Researcher: The target is a DUF551 domain-containing protein from Enterobacterales.

Target sequence: MEWIKCSERMPEDRSGVLLWDADLEEVISGHYSHKTQLFYHHGHLIENEITHWCMPPQPEFFKLVVASN

Starting antibody Fv: VH: EVQLVQSGAEVKKPGASVKVSCKASGYTFTRHYIHWVRQAPGQGLEWIGGIYTYRGKTKYRRKFQGRVTMTADTSTSTVYMELSSLRSEDTAVYYCTRINDSDGGPAFKYWGQGTLVTVSS VL: DVQVTQSPSSLSASVGDRVTITCRSSQSVQRSYGNNFLSWYLHKPGKAPQLLIYGASNRASGVPDRFSGSGSGTDFTLTISSLQPEDFATYYCLQTYELPYTFGQGTKVEIK

Backbone model:
Amino acid sequence: MEWIKCSERMPEDRSGVLLWDADLEEVISGHYSHKTQLFYHHGHLIENEITHWCMPPQPEFFKLVVASN
Amino acid sequence: EVQLVQSGAEVKKPGASVKVSCKASGYTFTRHYIHWVRQAPGQGLEWIGGIYTYRGKTKYRRKFQGRVTMTADTSTSTVYMELSSLRSEDTAVYYCTRINDSDGGPAFKYWGQGTLVTVSS
Amino acid sequence: DVQVTQSPSSLSASVGDRVTITCRSSQSVQRSYGNNFLSWYLHKPGKAPQLLIYGASNRASGVPDRFSGSGSGTDFTLTISSLQPEDFATYYCLQTYELPYTFGQGTKVEIK
């Protein structure tokens, strides 16, 4: 899991990501809209500062399948 | 239906404090800021600040920093704005308001009915 | 801080007139994909402000189609195509591009 600074690169449009809410100092789930250039959580606009994002880690199941082949 | 219902009018003397309430209903209280806007007689609308009701994170316009305190009570879905060291120029109608969740950017769609605060000697 | 200036400060008009109010921001309030964080409000004494237009040009629900907004970047216009008796009020623009959110000084529309 690698946190990406929003100052460096934004997520893909409406992709489900983990967000660092710098005002709350918490990780929340959400997405970025390229249209509005804002972040959303469960359809609600996030008015707080989002400084970092990352792709959620995938379960290890795919690693096990690849290794057994 | 989103509703914001404010406490009644207040009359205060200079140097006192006032605490105005805003009770919210019809939406998930902890997922939105409540903002405060005022209008003094003969003046325009002025944004004071806002509170994110989850964990009570506040943002204030600089001129009110140090005199305004916003708090939230999630058990009653109520926000409070307290303004201290009142002056006659603080006489105004105070509104609580909440943004629209539109794709067109934030705009104040939902408004309380307003609370007149009068500061007189 | 972003400053927002309305013009004119007041105007006199008759029912049926076309009314145009402008709003100019001290810096762009437009995001890179074209959205403008500029909204328009109607305000009458004793009542809460009413959202008319958001995103510079989107009419809020329940707002009559005689109200329209246009513009981008720093220059915005509210147009009332045919003024009605209930439209005599003070109008405000608001920028929500960055904190602190700032209103224009208002435009009072009065009966001629």
């Amino acid at each position: 899991m690698e946190w990406i600074k929003c100052s460096e690169r934004m997520p893909e449009d409406r992709s489900g990501v983990l967000l660092w809410d710098a005002d709350l100092e918490e990780v929340i789930s959400g997405h970025y809209s390229h249209k509005t250039q804002l972040f959303y959580h469960h359809g609600h606009l996030i008015e707080n500062e989002i400084t970092h994002w990352c792709m959620p880690p995938q379960p290890e199941f795919f690693k096990l399948v690849v290794a057994s082949n | 239906e989103v509703q914001l219902v404010q406490s009644g009018a207040e009359v205060k003397k200079p140097g006192a404090s006032v605490k105005v309430s805003c009770k919210a209903s019809g939406y998930t209280f902890t997922r939105h800021y409540i903002h405060w806007v005022r209008q003094a007689p003969g003046q325009g609308l002025e944004w004071i600040g806002g509170i994110y009701t989850y964990r009570g994170k506040t943002k204030y316009r600089r001129k009110f920093q140090g005199r305004v305190t916003m708090t939230a009570d999630t058990s009653t879905s109520t926000v409070y704005m307290e303004l201290s060291s009142l002056r006659s120029e603080d006489t105004a109608v105070y509104y609580c308001t909440r943004i629209n969740d539109s794709d067109g950017g934030p705009a104040f769609k939902y408004w309380g009915q307003g609370t007149l605060v009068t500061v007189s000697s | 801080d972003v400053q927002v200036t309305q013009s004119p400060s007041s105007l006199s008009a008759s029912v049926g007139d076309r009314v145009t109010i402008t709003c100019r921001s001290s810096q762009s309030v437009q995001r890179s994909y074209g959205n403008n964080f500029l909204s328009w409000y109607l305000h009458k004494p004793g009542k809460a402000p009413q959202l008319l237009i958001y995103g510079a040009s989107n009419r809020a629900s329940g707002v009559p189609d005689r109200f329209s907004g246009s513009g981008s970047g720093t220059d915005f216009t509210l147009t009332i195509s045919s003024l009605q008796p209930e439209d005599f009020a003070t109008y405000y623009c608001l920028q929500t591009y960055e904190l602190p959110y700032t209103f224009g000084q208002g435009t009072k529309v009065e009966i001629k």

Modeller: Every structure and binding effect here is computed, not measured.

Researcher: After L:Tyr33Leu in CDR-L1, how well does the antibody bind? Numbering is sequential within heavy (H:) and light (L:) chains; target residues have no prefix.

Modeller: Probably better than before, so it is kept. The tyrosine lay against His34, Lys35 and Gln37. Leucine gives up Lys35, but its backbone and that of L:Gly34 now hydrogen-bond to Gln37, while L:Asn35 switches its bond from the backbone of Lys35 to that of Thr36. The smaller side chain may let the loop settle closer.

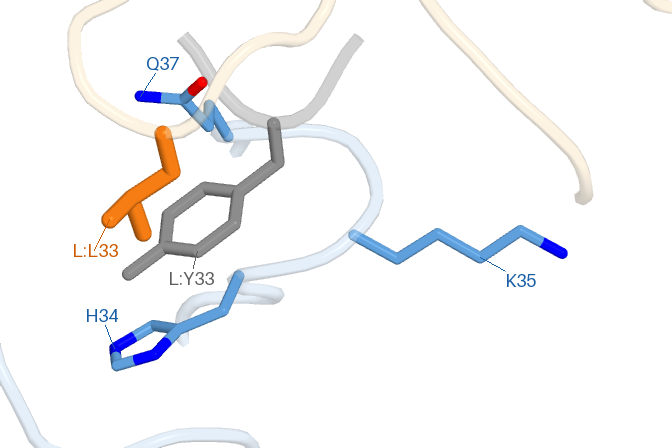
L:Tyr33Leu, with the old side chain gray, the new one orange, and target His34, Lys35 and Gln37 blue. Only one of the repeated predictions is pictured each time, with dashes for its possible hydrogen bonds; the description keeps to bonds found in a majority of the models.

Researcher: Does H:Asp103Lys in CDR-H3 give better affinity than the best design so far?

Modeller: No, far poorer predicted affinity. Aspartate only grazed Thr36, whereas lysine rests against Tyr40. That added contact doesn't explain the loss; the charge reversal may be responsible.

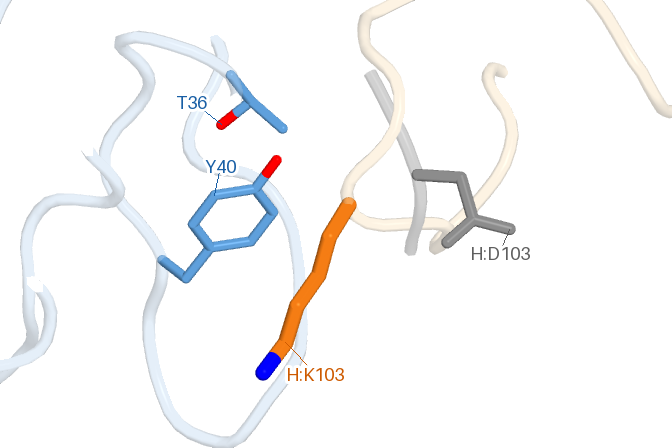
H:Asp103Lys with target Thr36 and Tyr40.

Researcher: Can H:Ile99Lys with H:Pro106Ala, both in CDR-H3, out-bind the best design so far?

Modeller: Yes, it is predicted to, and both carry forward. Lysine preserves isoleucine's contacts with Leu45 and Glu47 and adds a salt bridge to Glu47, while alanine largely loses proline's contact with Leu38. The charge pair plausibly helps, though neither mutation is tested alone.

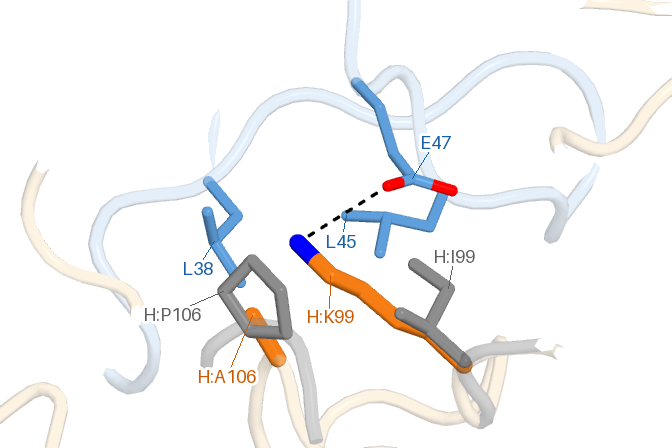
H:Ile99Lys and H:Pro106Ala with target Leu38, Leu45 and Glu47.

Researcher: After H:Arg31Trp in CDR-H1 and H:Lys99Gln, how well does it bind?

Modeller: Probably much less well. Tryptophan still meets His44 but loses arginine's hydrogen bond and packing with His41. Glutamine reduces the Glu47 salt bridge to a hydrogen bond. Either loss could matter.

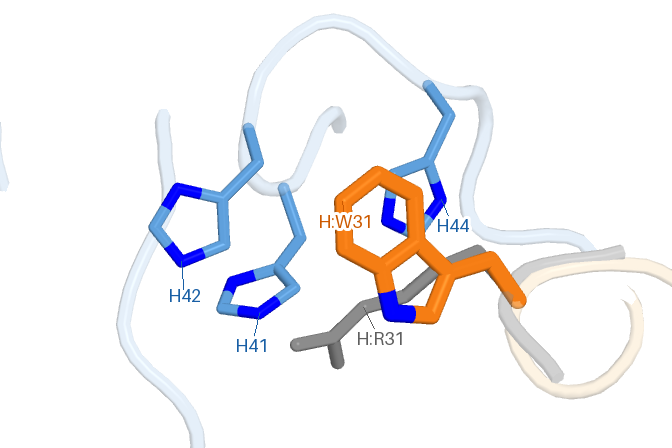
H:Arg31Trp with target His41, His42 and His44.

Researcher: Do H:Gly104Thr in CDR-H3 and L:Gly34Asn in CDR-L1 improve affinity?

Modeller: No, expected affinity is far poorer, and no reliable bound structure emerges. H:Gly104 sat at the edge of Thr36, and the L:Gly34 backbone bonded to Gln37. Either loop may need a shape that the replacement disfavors.

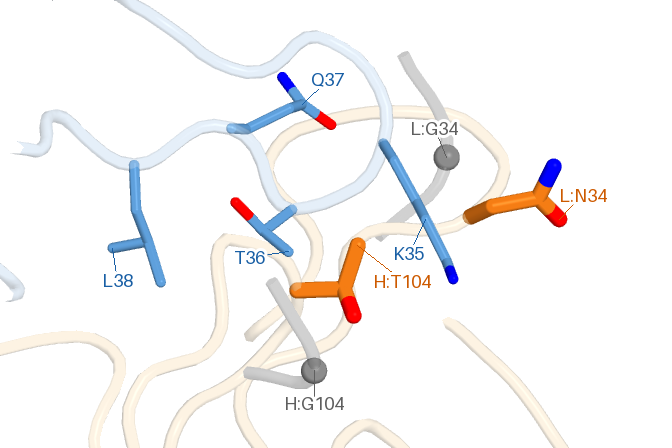
H:Gly104Thr and L:Gly34Asn, laid onto the earlier design's pose, with target Lys35 through Leu38.

Researcher: Can H:Asp103Arg with L:Leu33Val out-bind the best design so far?

Modeller: No, it is predicted to fall far short. Aspartate lay against Thr36, and leucine against His34 and Gln37, but the new contacts are too uncertain to describe. A positive charge at H:103 is again suspect, although valine could contribute.

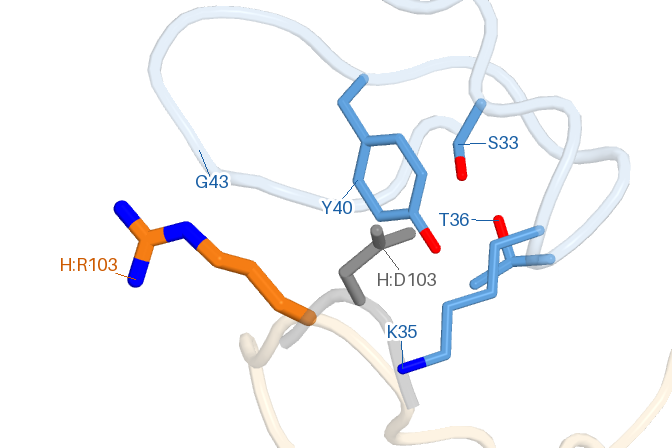
H:Asp103Arg with target residues including Lys35, Thr36 and Tyr40.

Researcher: After L:Arg31Asn in CDR-L1, how is binding?

Modeller: Probably much weaker. Arginine leaned on Gln37 and hydrogen-bonded to its backbone. Asparagine may be too short to do the same, though the variant cannot be placed with confidence.

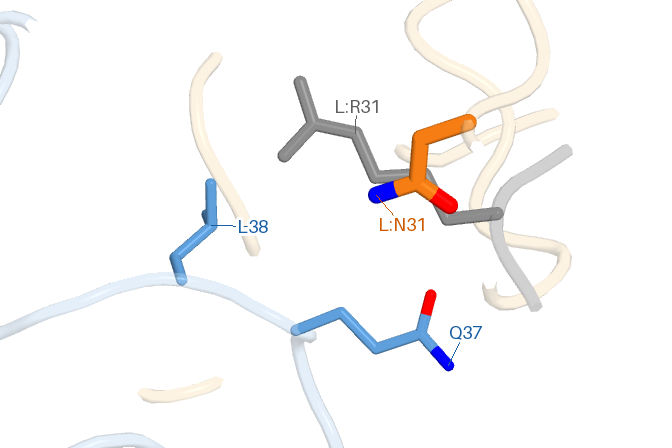
L:Arg31Asn with target Gln37 and Leu38.

Researcher: Do L:Ser32Asp and L:Leu33Gly, in the same loop, give better affinity?

Modeller: No, poorer computed affinity. Aspartate loses serine's hydrogen bond to Gln37. Glycine keeps the backbone bond but has no side chain to cover His34 and Gln37. A new contact between H:Arg55 and Glu26 apparently doesn't compensate.

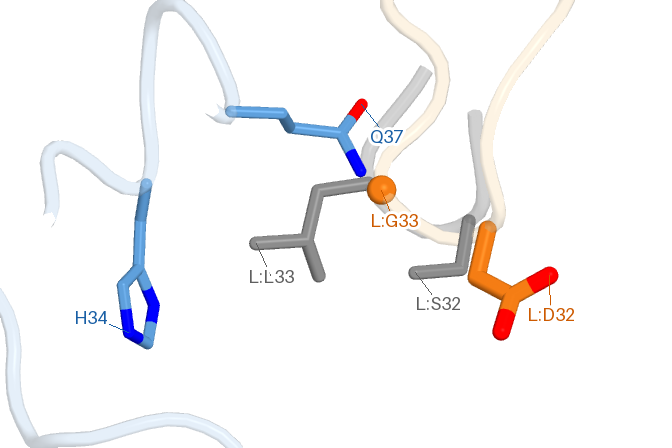
L:Ser32Asp and L:Leu33Gly with target His34 and Gln37.

Researcher: Can H:Asn100Asp in CDR-H3 out-bind the best design so far?

Modeller: No, the prediction is a tie, so asparagine stays. Both residues merely brush Leu45. H:His32 loses its hydrogen bond to His44, seemingly at little cost.

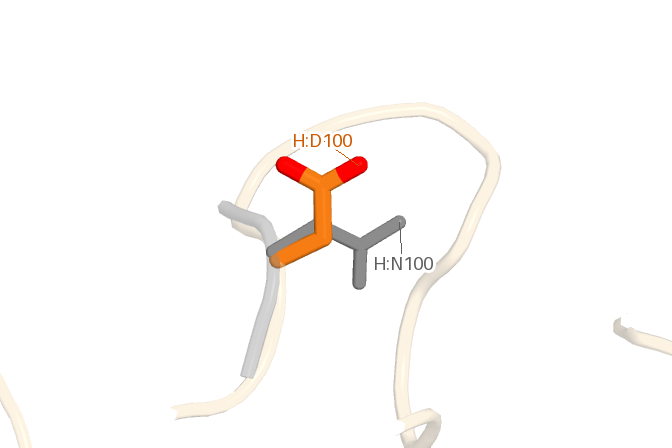
H:Asn100Asp, with no target residue close enough to draw.

Researcher: After H:Asp101Tyr and H:Asp103Met in CDR-H3, how well does it bind?

Modeller: Probably far less well, with no dependable binding pose. H:Asp101 skimmed Tyr40, Gly43, His44 and Leu45, and H:Asp103 met Thr36. Those modest contacts explain little; replacing two small acids with bulky groups might distort the loop.

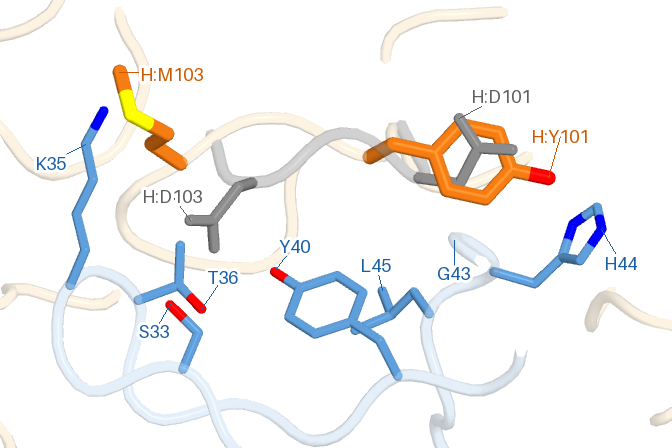
H:Asp101Tyr and H:Asp103Met, laid onto the earlier design's pose, with target residues including Thr36, Tyr40, His44 and Leu45.

Researcher: Does H:Arg55Lys in CDR-H2, with H:Ser102Tyr and H:Gly104Pro in CDR-H3, improve affinity?

Modeller: Yes, predicted affinity is better, and all three are kept. Lysine retains the Glu26 salt bridge and adds contact with Leu24. Serine offered a backbone bond to Tyr40; tyrosine instead lies against His31, Tyr40 and Gly43 and hydrogen-bonds to His31. Proline meets Thr36 more fully than glycine did.

Elsewhere, L:Asn35 trades its bond to Thr36 for bonds to Lys35 and Gln37, while H:His32 and H:Tyr54 lose theirs to His44 and Glu26. The broader packing may outweigh those losses, but this round isolates no single mutation.

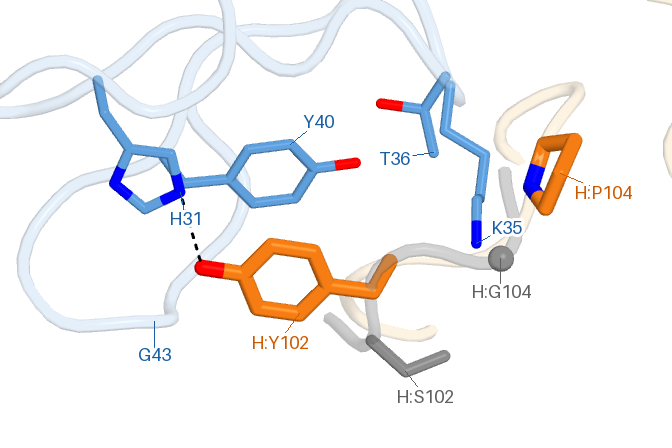
H:Ser102Tyr and H:Gly104Pro with target residues including His31, Thr36, Tyr40 and Gly43.

Researcher: Can H:Tyr33Gln in CDR-H1, with H:Asp101Glu and L:Leu33Phe, out-bind the best design so far?

Modeller: No, it is expected to fall far short, and its placement is uncertain. H:Tyr33 covered Glu47 and bonded to Asn48, H:Asp101 bonded to the Leu45 backbone, and L:Leu33 fitted against His34 and Gln37. Altered size or reach could upset any of these.

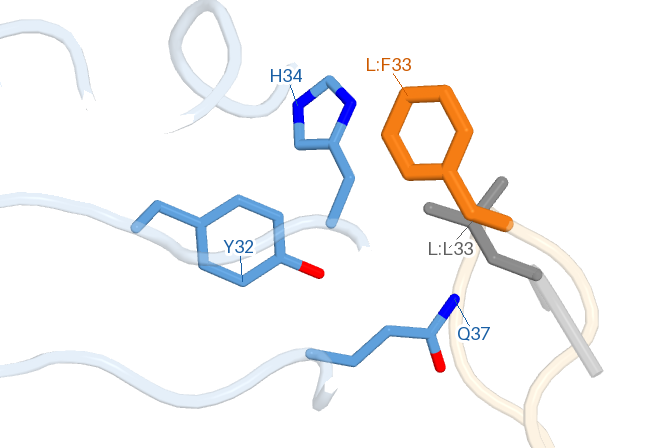
L:Leu33Phe with target Tyr32, His34 and Gln37.

Researcher: After H:Lys99Leu and H:Tyr102Asp, how well does it bind?

Modeller: Probably much less well. Leucine still touches Leu45 and Glu47 but cannot form the salt bridge. Aspartate loses tyrosine's contacts with His31, Tyr40 and Gly43 and scarcely reaches Thr36. Both losses plausibly contribute.

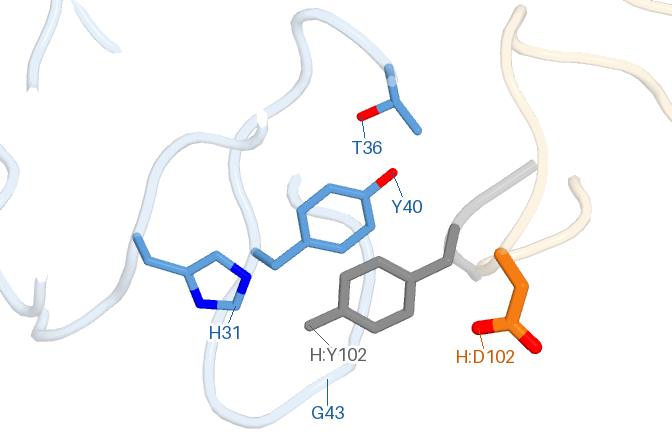
H:Tyr102Asp with target His31, Thr36, Tyr40 and Gly43.

Researcher: Do H:Tyr33Arg, H:Asp103Leu and the CDR-H2 mutation H:Lys57Phe give better affinity?

Modeller: No, far poorer modelled affinity. Tyrosine engaged Glu47 and Asn48, aspartate lightly touched Thr36 and Leu38, and lysine lay along Asp23 and Leu24. Without a trustworthy new structure, the cause stays open.

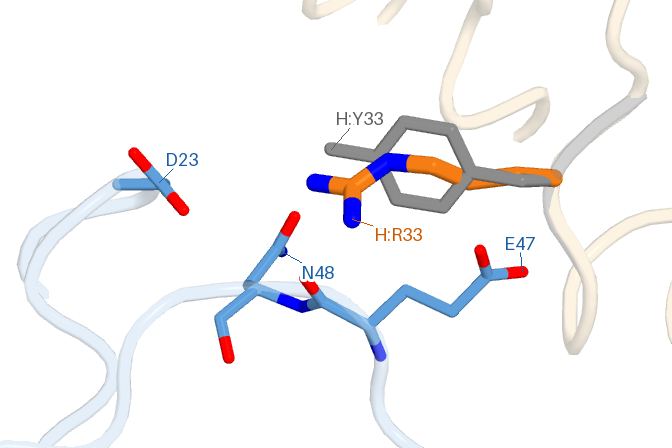
H:Tyr33Arg, laid onto the earlier design's pose, with target Asp23, Glu47 and Asn48.

Researcher: Can H:Thr28Val in CDR-H1, with H:Asp101Leu, out-bind the best design so far?

Modeller: No, it is predicted to fall far short. Valine meets His44 more closely than threonine did, and H:His32 regains its bond there. Leucine, however, exchanges aspartate's His44 contact and hydrogen bond to the Leu45 backbone for simple packing against Leu45. That polar anchor may matter more.

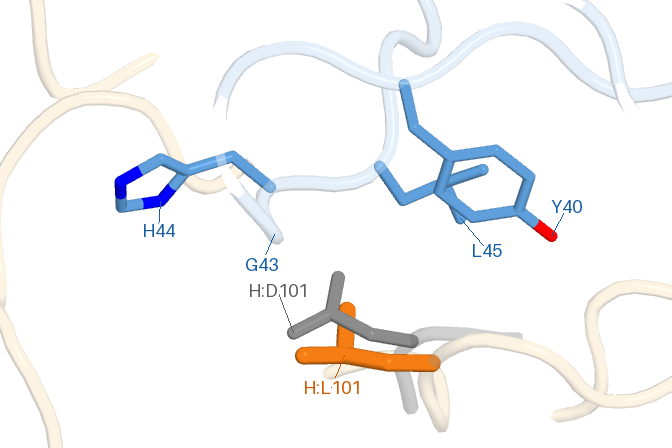
H:Asp101Leu with target Tyr40, Gly43, His44 and Leu45.

Researcher: Which design comes out best overall?

Modeller: The one carrying L:Tyr33Leu, H:Arg55Lys, H:Ile99Lys, H:Ser102Tyr, H:Gly104Pro and H:Pro106Ala. It is predicted to bind far better than the start, with a confidently modelled interface.

Its sequence: VH: EVQLVQSGAEVKKPGASVKVSCKASGYTFTRHYIHWVRQAPGQGLEWIGGIYTYKGKTKYRRKFQGRVTMTADTSTSTVYMELSSLRSEDTAVYYCTRKNDYDPGAAFKYWGQGTLVTVSS VL: DVQVTQSPSSLSASVGDRVTITCRSSQSVQRSLGNNFLSWYLHKPGKAPQLLIYGASNRASGVPDRFSGSGSGTDFTLTISSLQPEDFATYYCLQTYELPYTFGQGTKVEIK

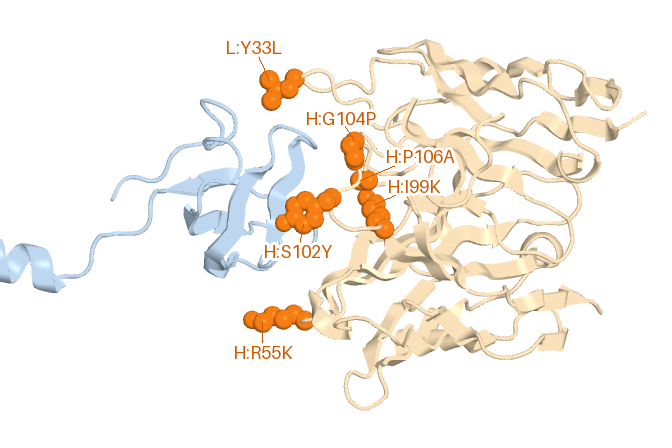
The final complex, with the target pale blue, the binder pale orange and side chains that differ from the start as orange spheres.

Researcher: What does this target want from a binder?

Modeller: The predictions favor positive side chains facing its acids: H:Lys99 at Glu47, H:Lys55 at Glu26 and the unmutated H:Lys59 at Asp23. They favor designs with tyrosine at H:102, against His31, Tyr40 and Gly43, and at H:33, against Glu47 and Asn48. In CDR-H3, the best design also has a short hydrogen-bond acceptor, H:Asp101, for the Leu45 backbone, and H:Pro104 against Thr36. Around Gln37, the preference is for a hydrogen-bonding loop with long L:Arg31, small polar L:Ser32, medium-sized hydrophobic L:Leu33 and flexible L:Gly34.

The clearest things to avoid are lysine at H:103 and asparagine at L:31, each unfavorable alone. Replacing H:Asp101, H:Tyr33 or H:Lys99 also fares poorly in the predictions, but always alongside other mutations, so those warnings are less certain.